Scientist: A phenylalanine sits where a strand emerges beside a helix on our target, an ABC transporter substrate-binding protein from Klebsiella pneumoniae.

The target sequence is: EKPSGLVPGLANEWHIDPQNTSRWIFTLRPGVKFHDGTEVNADAIVWNVDKVLNKAAPQYAPGQIGNTLSRMPTLTGAEKIDDHTVALTTSEPDALLPYNITNLFVVSPTAWQKQYDAVPASVGDSAARSKQAWTAFAAHAVGSGPFKLEKLVPRQQLI

The starting 64-residue minibinder is: SDLPADYEVEFPVDADLSITETTVRIEFRGYTLIFDVEDVNLFPMEDGVMIEVPDKNYLFILRR

Modelled complex:
Amino acid sequence: EKPSGLVPGLANEWHIDPQNTSRWIFTLRPGVKFHDGTEVNADAIVWNVDKVLNKAAPQYAPGQIGNTLSRMPTLTGAEKIDDHTVALTTSEPDALLPYNITNLFVVSPTAWQKQYDAVPASVGDSAARSKQAWTAFAAHAVGSGPFKLEKLVPRQQLI
Amino acid sequence: SDLPADYEVEFPVDADLSITETTVRIEFRGYTLIFDVEDVNLFPMEDGVMIEVPDKNYLFILRR
């Protein structure tokens, strides 16, 4: 399942909430589906924000936090307004949020959950299960084969 | 698996990635790095993947 960015791919309009300058409102394109056939809707966006912000969520991915939150340090949450409208909240007004939110790659909650449900009960606690689910999800979404290795740290931090 | 301390590679470089249920293997410029899956974090990206190996302080960014 190939990830996609909220802006410009999944939303067709966004604006600051006139009643709350720390809140951005995004209107999602209708009829957009993930590769698994499930809908890209407000629930999916909230789920994807939870993966980087909500430590209680099974999809919480602590390895993604450093790469994501360093680019969006103000992001505090997401809220479904209706099936195709989602609000993203910030700790202070952030005029750059629509630009920086492209660093949050949106994946199918259903495809991820399928991998999580397949994790054997013997794996351990919820954090261990979540890690294995992300590995399996990434293997299915990315696959093996040829790539360009664009960057390797620690080329600069090896010693 | 480890890289030599003084490896010399200019990026980007062609690489081959193999992910199985137990291992992650990355090959480039004659180097082969193999890690157990429990030792890596994999994060899909648009047309690629970020691979973190915390024990070695490695971070790989791979794109198609």

How do they meet?

Colleague: That residue is target Phe147. The binder's first and sixth strands form backbone hydrogen bonds with the target strand from there to Val153, while its fourth and fifth lie against nearby helices. All structures and binding effects here are computed estimates, untested by experiment. Each trial edits the template, the best binder so far.

Scientist: Binder Phe43 rests on target Gly63 and Gln64, and Val49 on target Val142, while Glu52 and Asn57 only graze the surface. Does Phe43Leu/Val49Ile/Glu52Asp/Asn57Met hurt or help binding?

Colleague: It is predicted to help, and becomes the template. Met57 forms a backbone hydrogen bond with target Arg155 and leans on Gln156 beside it, while Ile49 keeps target Val142. Longer strand pairing may explain the gain, though no edit is isolated.

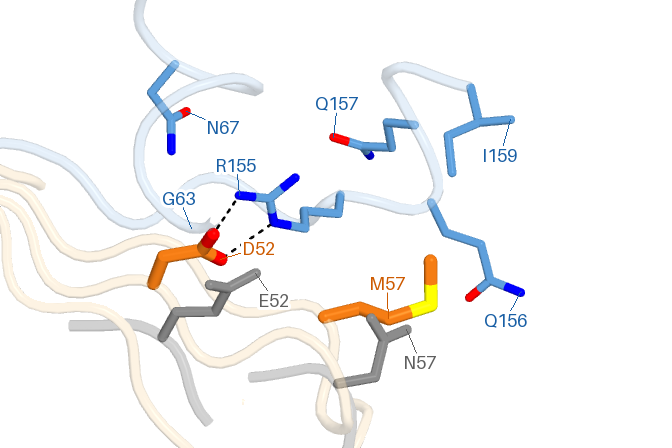
Asn57Met and Glu52Asp near target Asn67, Arg155 and Gln156, with old side chains gray, new ones orange and target residues blue. Throughout, dashed lines are the polar contacts of just the one model drawn; the text follows the consensus of the predictions, so the two can differ.

Scientist: Binder loop residues Asp6 and Asp47 have no lasting target contact. Could Asp6Gly/Asp47Gly boost binding?

Colleague: No, predicted binding stays about level, so the template stands. Neither glycine engages the target, and both side chains appear dispensable.

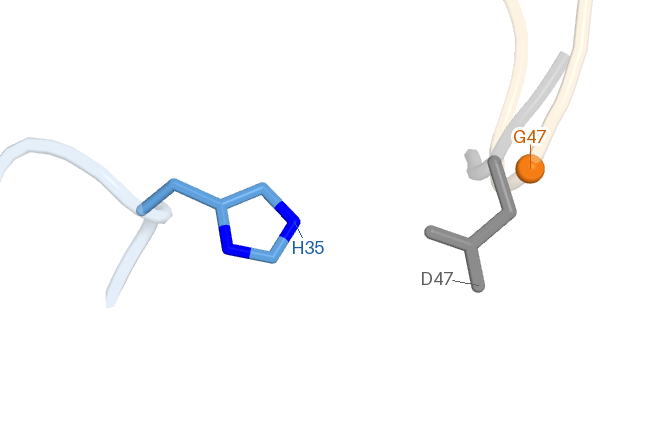
Asp47Gly near target His35.

Scientist: Binder Ala15 and Arg64 contact target Phe147, Val37 meets target Thr135, and Phe60 covers target Leu149 and Leu152. With Ala15Gln/Val37Glu/Phe60Tyr/Arg64Leu, does the binder hold on differently?

Colleague: Yes, its predicted hold is far weaker. Glu37 gains a salt bridge to target Lys131, but the binder shifts, Tyr60 leaves both leucines, and binder Val13 unpairs from target Leu149. The new charge pair probably cannot repay the disturbed strand contacts.

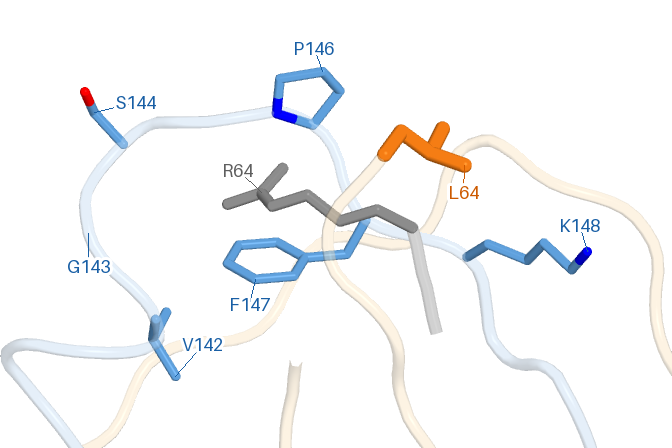
Arg64Leu near target Pro146, Phe147 and Lys148.

Scientist: Binder Pro12 brushes target Leu149 and Glu150, and Leu59 pairs with and rests on target Val153. What is the net effect of Pro12Val/Leu59His?

Colleague: A net loss in predicted binding. Val12 reaches target Lys148 and Glu150, but His59 keeps only its backbone bond, and binder Phe11 loses its packing. Less nonpolar burial is the likely cost.

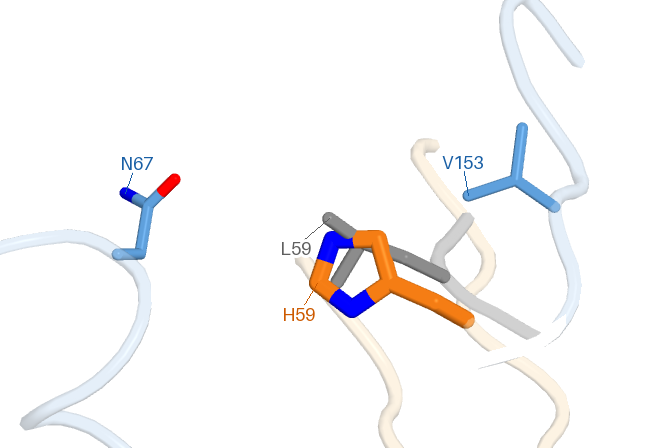
Leu59His near target Asn67 and Val153.

Scientist: Binder Pro44 nestles against target Phe137 and Ala138, and Ile61 pairs with target Glu150 and Lys151. Is Pro44Tyr/Ile61His expected to enhance or reduce affinity?

Colleague: It is expected to reduce it greatly. No reliable bound arrangement emerges, so there are no new contacts to read. Tyrosine may be too large for the proline's place against the helix.

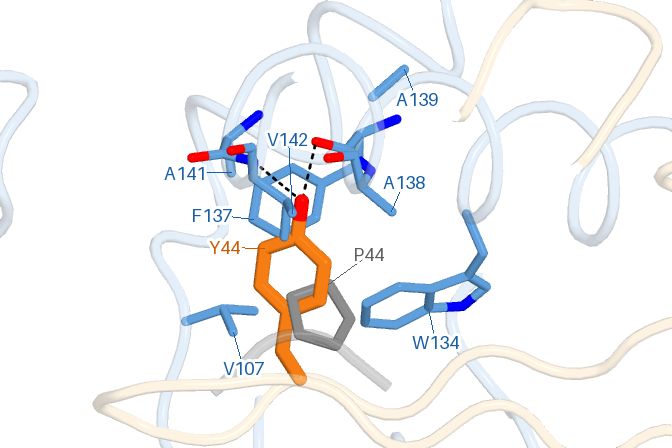
Pro44Tyr near target Trp134, Phe137 and Ala138.

Scientist: Binder Phe28, on the second strand, touches target Leu149, and Leu59 lies on target Val153. Does Phe28Ser/Leu59Glu hurt or help?

Colleague: It hurts predicted binding. Glu59 forms a salt bridge with target Arg71 but stops packing against target Val153, and Ser28 makes no lasting contact. The surrendered hydrophobic contacts seem worth more than the bridge.

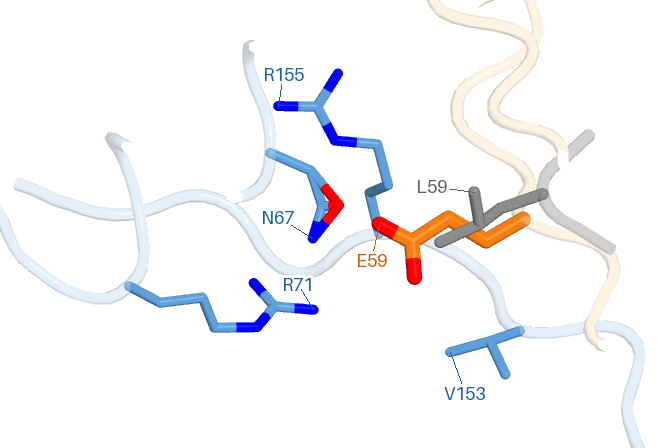
Leu59Glu near target Arg71, Val153 and Arg155.

Scientist: Binder Ala15 and Leu17 meet target Phe147, Leu42 touches target Thr135 and Ala138, and Leu43 target Gln64. Could Ala15Gln/Leu17Ala/Leu42Val/Leu43Lys strengthen binding?

Colleague: No, predicted binding falls sharply, and the binder has no dependable placement. Shortening two leucines and replacing another with a charge plausibly strips packing from both strand and helices.

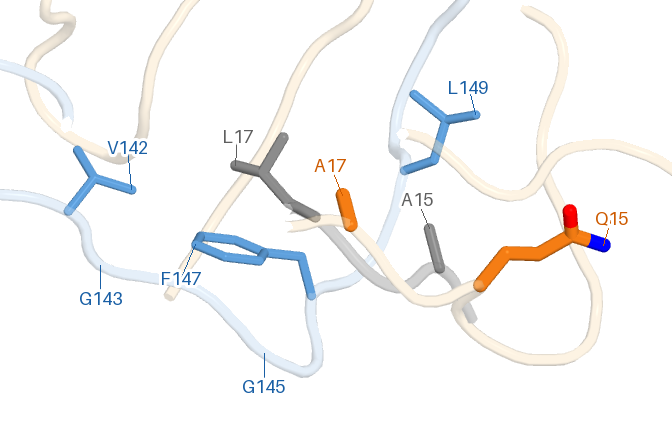
Leu17Ala and Ala15Gln laid onto the template's pose, near target Val142, Phe147 and Leu149.

Scientist: Binder Asp14 forms a salt bridge with target Lys148, Leu17 and Leu62 touch target Phe147, and Leu59 target Val153. Does Asp14Gln/Leu17Tyr/Leu59Thr/Leu62Tyr change the grip?

Colleague: Yes, the modelled grip is far weaker, with the complex too uncertain to interpret. Glutamine removes the bridge's negative charge, and the tyrosines might crowd target Phe147.

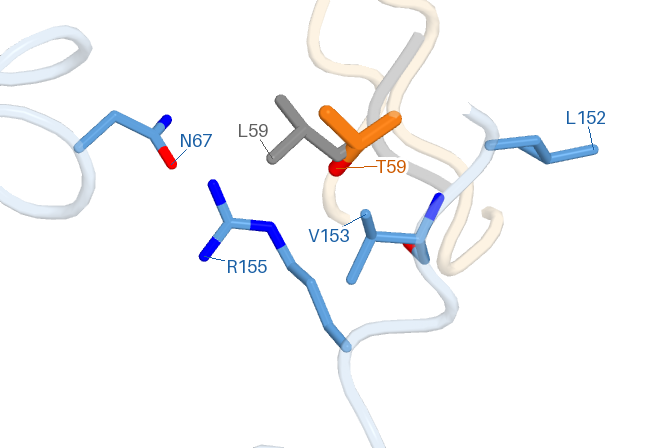
Leu59Thr laid onto the template's pose, near target Leu152, Val153 and Arg155.

Scientist: Binder Tyr7 touches target Leu152, Val40's backbone bonds to target Lys131, and Leu62 and Arg64 lie against target Phe147. What is the net effect of Tyr7Ser/Val40Pro/Leu62Val/Arg64Ala?

Colleague: A large predicted loss, with no trustworthy bound structure. The smaller side chains probably cover less of the target strand, and proline may distort its loop.

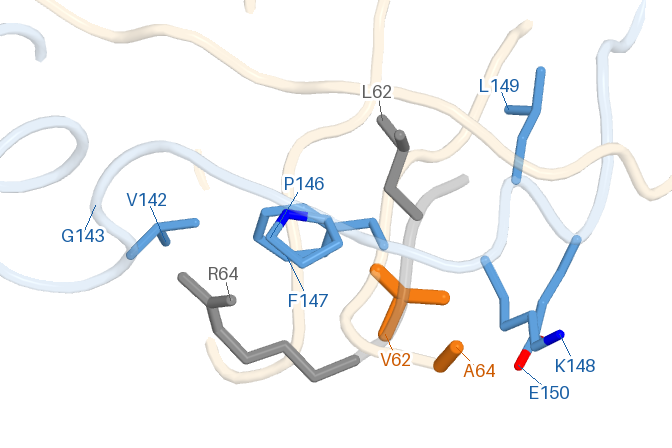
Arg64Ala and Leu62Val laid onto the template's pose, near target Val142, Phe147 and Leu149.

Scientist: Binder Met50 touches target Asn67, while Ile61 pairs with the target strand and leans on its Lys151. Should Met50Ile/Ile61Thr enhance or reduce affinity?

Colleague: It is expected to enhance it greatly, and this becomes the template. Ile50 now meets target Phe105, Thr61 keeps the old contacts, and binder Glu46 engages target Phe34 and His35. An aromatic ring plausibly suits a nonpolar side chain better than asparagine does, while threonine favors strands and tolerates charged neighbors. The credit cannot be divided.

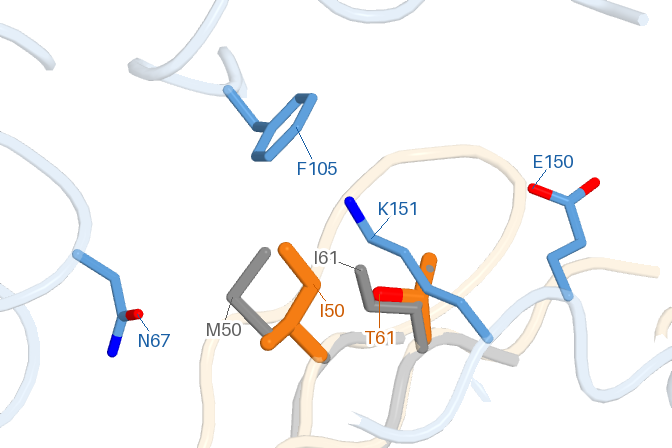
Ile61Thr and Met50Ile near target Asn67, Phe105, Glu150 and Lys151.

Scientist: Binder Leu17 rests on target Phe147, Glu38 skims target Lys131, Ile49 meets target Val142, and Leu59 target Val153. Does Leu17Phe/Glu38Tyr/Ile49Tyr/Leu59Phe hurt or help?

Colleague: It hurts badly in the prediction. The rings add contacts, with Tyr49 reaching target Ala138 and Phe147, yet binder Tyr7, Ile19 and Glu46 each lose packing. The contacts alone don't explain so large a drop; crowding is a possibility.

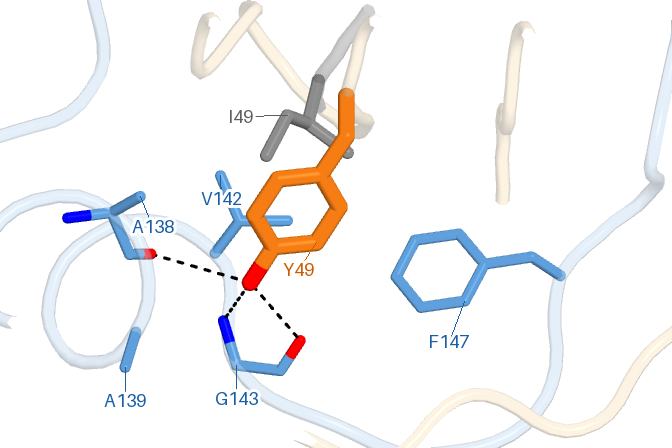
Ile49Tyr near target Ala138, Val142 and Phe147.

Scientist: Binder Ser18 grazes target Ser144, and Phe28, Phe60 and Leu62 surround target Leu149. Could Ser18Met/Phe28Leu/Phe60Trp/Leu62Tyr boost binding?

Colleague: No, binding is predicted to drop steeply, and the binder's position is unresolved. Reshaping so much of that nonpolar cluster may spoil its fit.

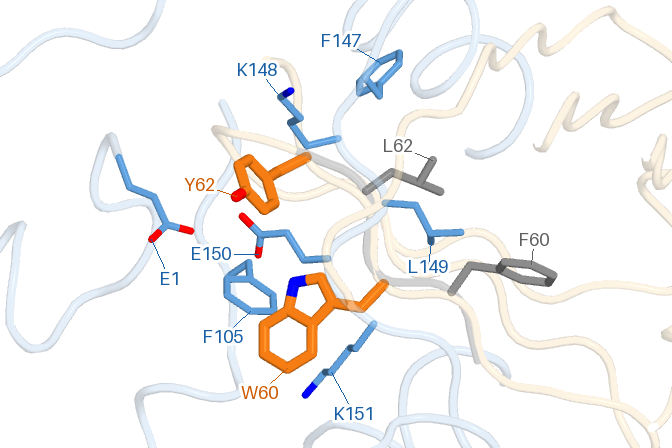
Phe60Trp and Leu62Tyr laid onto the template's pose, near target Phe105, Phe147 and Leu149.

Scientist: Binder Thr23 has no stable target contact, and Leu62 sits against target Phe147 and Leu149. With Thr23Glu/Leu62Phe, is the hold any different?

Colleague: Yes, it is predicted to hold better, and becomes the template. Phe62 keeps both partners, and binder Leu42 regains target Ala138. A purely nonpolar ring may fill this spot more fully, without tyrosine's hydroxyl to satisfy. Glu23 stays off the interface, though it could contribute indirectly.

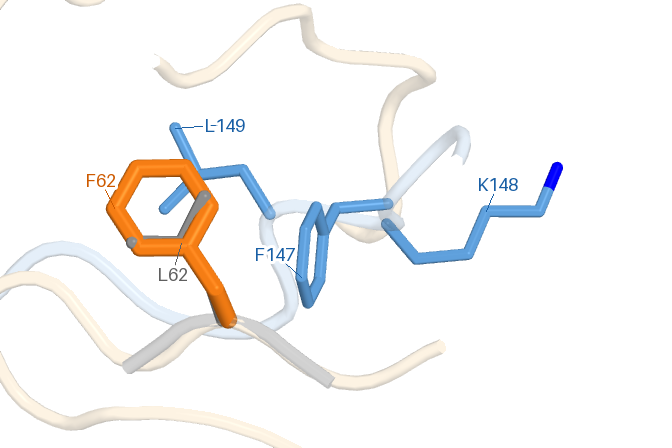
Leu62Phe near target Phe147, Lys148 and Leu149.

Scientist: Binder Tyr7 covers target Leu152 and Leu158, Ala15 pairs with target Phe147, Phe28 meets target Leu149, and Ile49 target Val142. What is the net effect of Tyr7Phe/Ala15Glu/Phe28His/Ile49Trp?

Colleague: A large computed loss, without a credible docked arrangement. Tryptophan may overfill position 49, as tyrosine perhaps does, while glutamate and histidine bring polarity to a greasy patch.

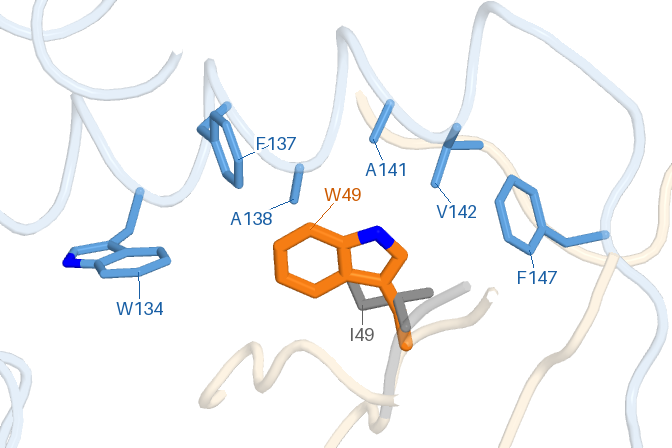
Ile49Trp near target Ala138, Val142 and Phe147.

Scientist: Binder Val13 pairs with and presses against target Leu149, and Glu21 hardly reaches target Thr135. Is Val13Ile/Glu21Asp expected to raise or lower affinity?

Colleague: It is expected to lower it. Ile13 keeps the backbone bond but loses the packing, while Asp21 remains marginal. Even one extra carbon may fit poorly at position 13.

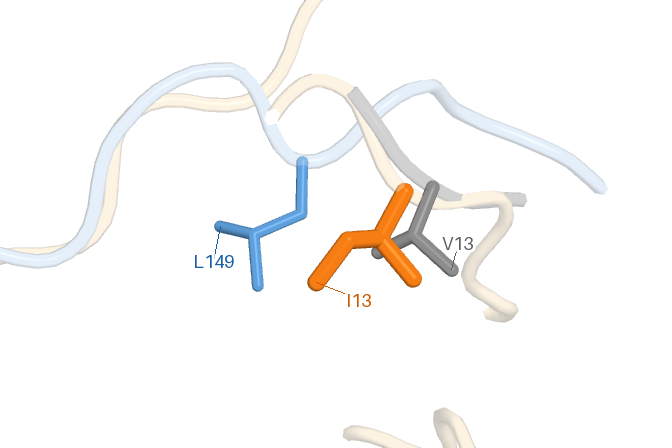
Val13Ile near target Leu149.

Scientist: Binder Phe60 covers target Leu149 and Leu152. Arg64 lies on target Phe147 and bonds to the target backbone at Ala141 and Val142. Does Phe60Tyr/Arg64Lys hurt or help?

Colleague: It is predicted to hurt. Both new residues keep the packing, but Lys64 lacks those hydrogen bonds. Arginine's broad donor group may matter beyond its charge, though the added hydroxyl could also cost something.

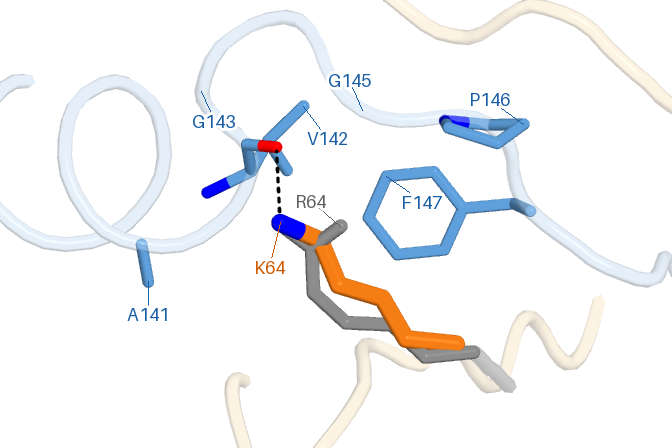
Arg64Lys near target Ala141, Val142 and Phe147.

Scientist: With binder Leu59 on target Val153 and Arg64 bonded to the end of the target helix, could Leu59Met/Arg64Tyr improve binding?

Colleague: No, modelled binding weakens. Met59 keeps the leucine's contacts, and Tyr64 bonds to target Ala141 but no longer to Val142. Again, arginine seems better suited to those backbone carbonyls.

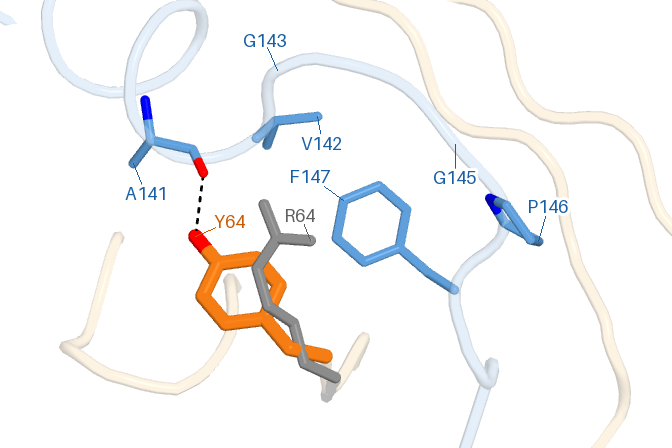
Arg64Tyr near target Ala141, Val142 and Phe147.

Scientist: Binder Phe11 spans target Leu149, Glu150 and Leu152, and Leu43 touches target Gln64 and Asn67. Does Phe11Gly/Leu43Phe alter the hold?

Colleague: Yes, it is predicted to loosen greatly. Phe43 keeps the same partners, but Gly11 offers only a backbone bond to target Glu150. Binder Glu8 and Val9 find new contacts, which apparently cannot replace the ring's cover over the leucines.

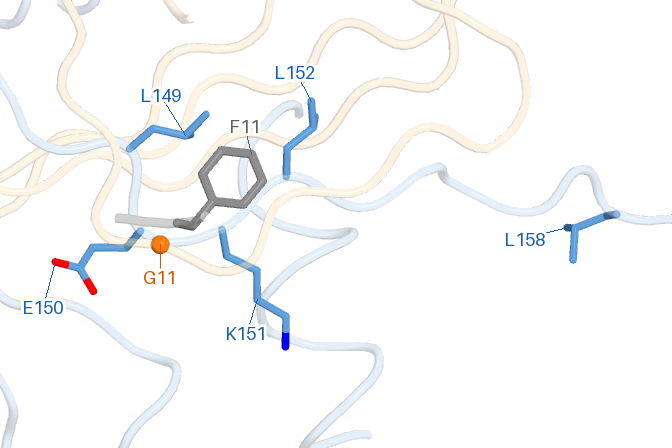
Phe11Gly near target Leu149, Glu150 and Leu152.

Scientist: Binder Ser18 and Glu21 just skim the target, Ile19 rests on target Ala138 and Ala139, and Glu46 engages target Phe34 and His35. What is the net effect of Ser18Thr/Ile19Leu/Glu21Asp/Glu46Asp?

Colleague: A large loss in predicted binding. Leu19 and Asp46 keep their partners, although Asp46 drops a hydrogen bond to the backbone of target His35. Shorter reach may contribute, but the contacts don't account for the size of the loss.

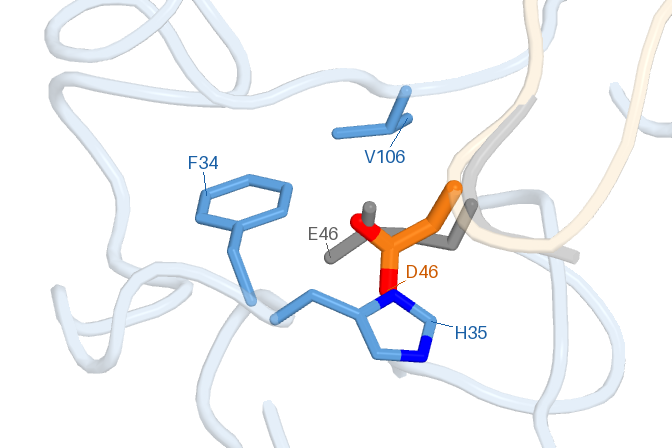
Glu46Asp near target Phe34, His35 and Val106.

Scientist: Which design is best overall?

Colleague: The template carrying Thr23Glu/Phe43Leu/Val49Ile/Met50Ile/Glu52Asp/Asn57Met/Ile61Thr/Leu62Phe. It is predicted to bind far better than the start, with a confidently modelled interface.

Its sequence is: SDLPADYEVEFPVDADLSITETEVRIEFRGYTLIFDVEDVNLLPMEDGIIIDVPDKMYLFTFRR

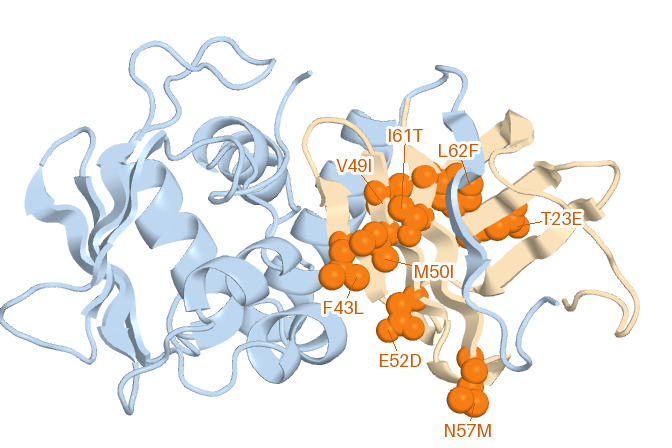
The whole final complex, with the target pale blue, the binder pale orange and side chains that differ from the start as orange spheres.

Scientist: What does this target want from a binder?

Colleague: The predictions favor backbone pairing along the target strand from Phe147 to Val153, through binder positions 13, 15, 59, 61 and 63. They favor fitted nonpolar cover over it: binder Phe11, Val13, Phe28, Phe60 and Phe62 around target Leu149, with Phe62 also on target Phe147. Against the target helix ending at Val142, they prefer aliphatic residues, namely binder Leu17, Ile19, Leu42, Pro44 and Ile49. Binder Ile50 similarly suits target Phe105, and Leu59 target Val153.

The favored polar residues are binder Asp14 opposite target Lys148, Arg63 opposite target Glu150, Thr61 on the paired strand, Glu46 reaching target His35, and Arg64 bonding to the helix end.

Since edits always come in groups, each preference is an inference. Still, the predictions argue against large rings at binder positions 17, 44 and 49, against shrinking the phenylalanine cluster or adding polar groups to it, against replacing Arg64, and against trading nonpolar packing for a salt bridge.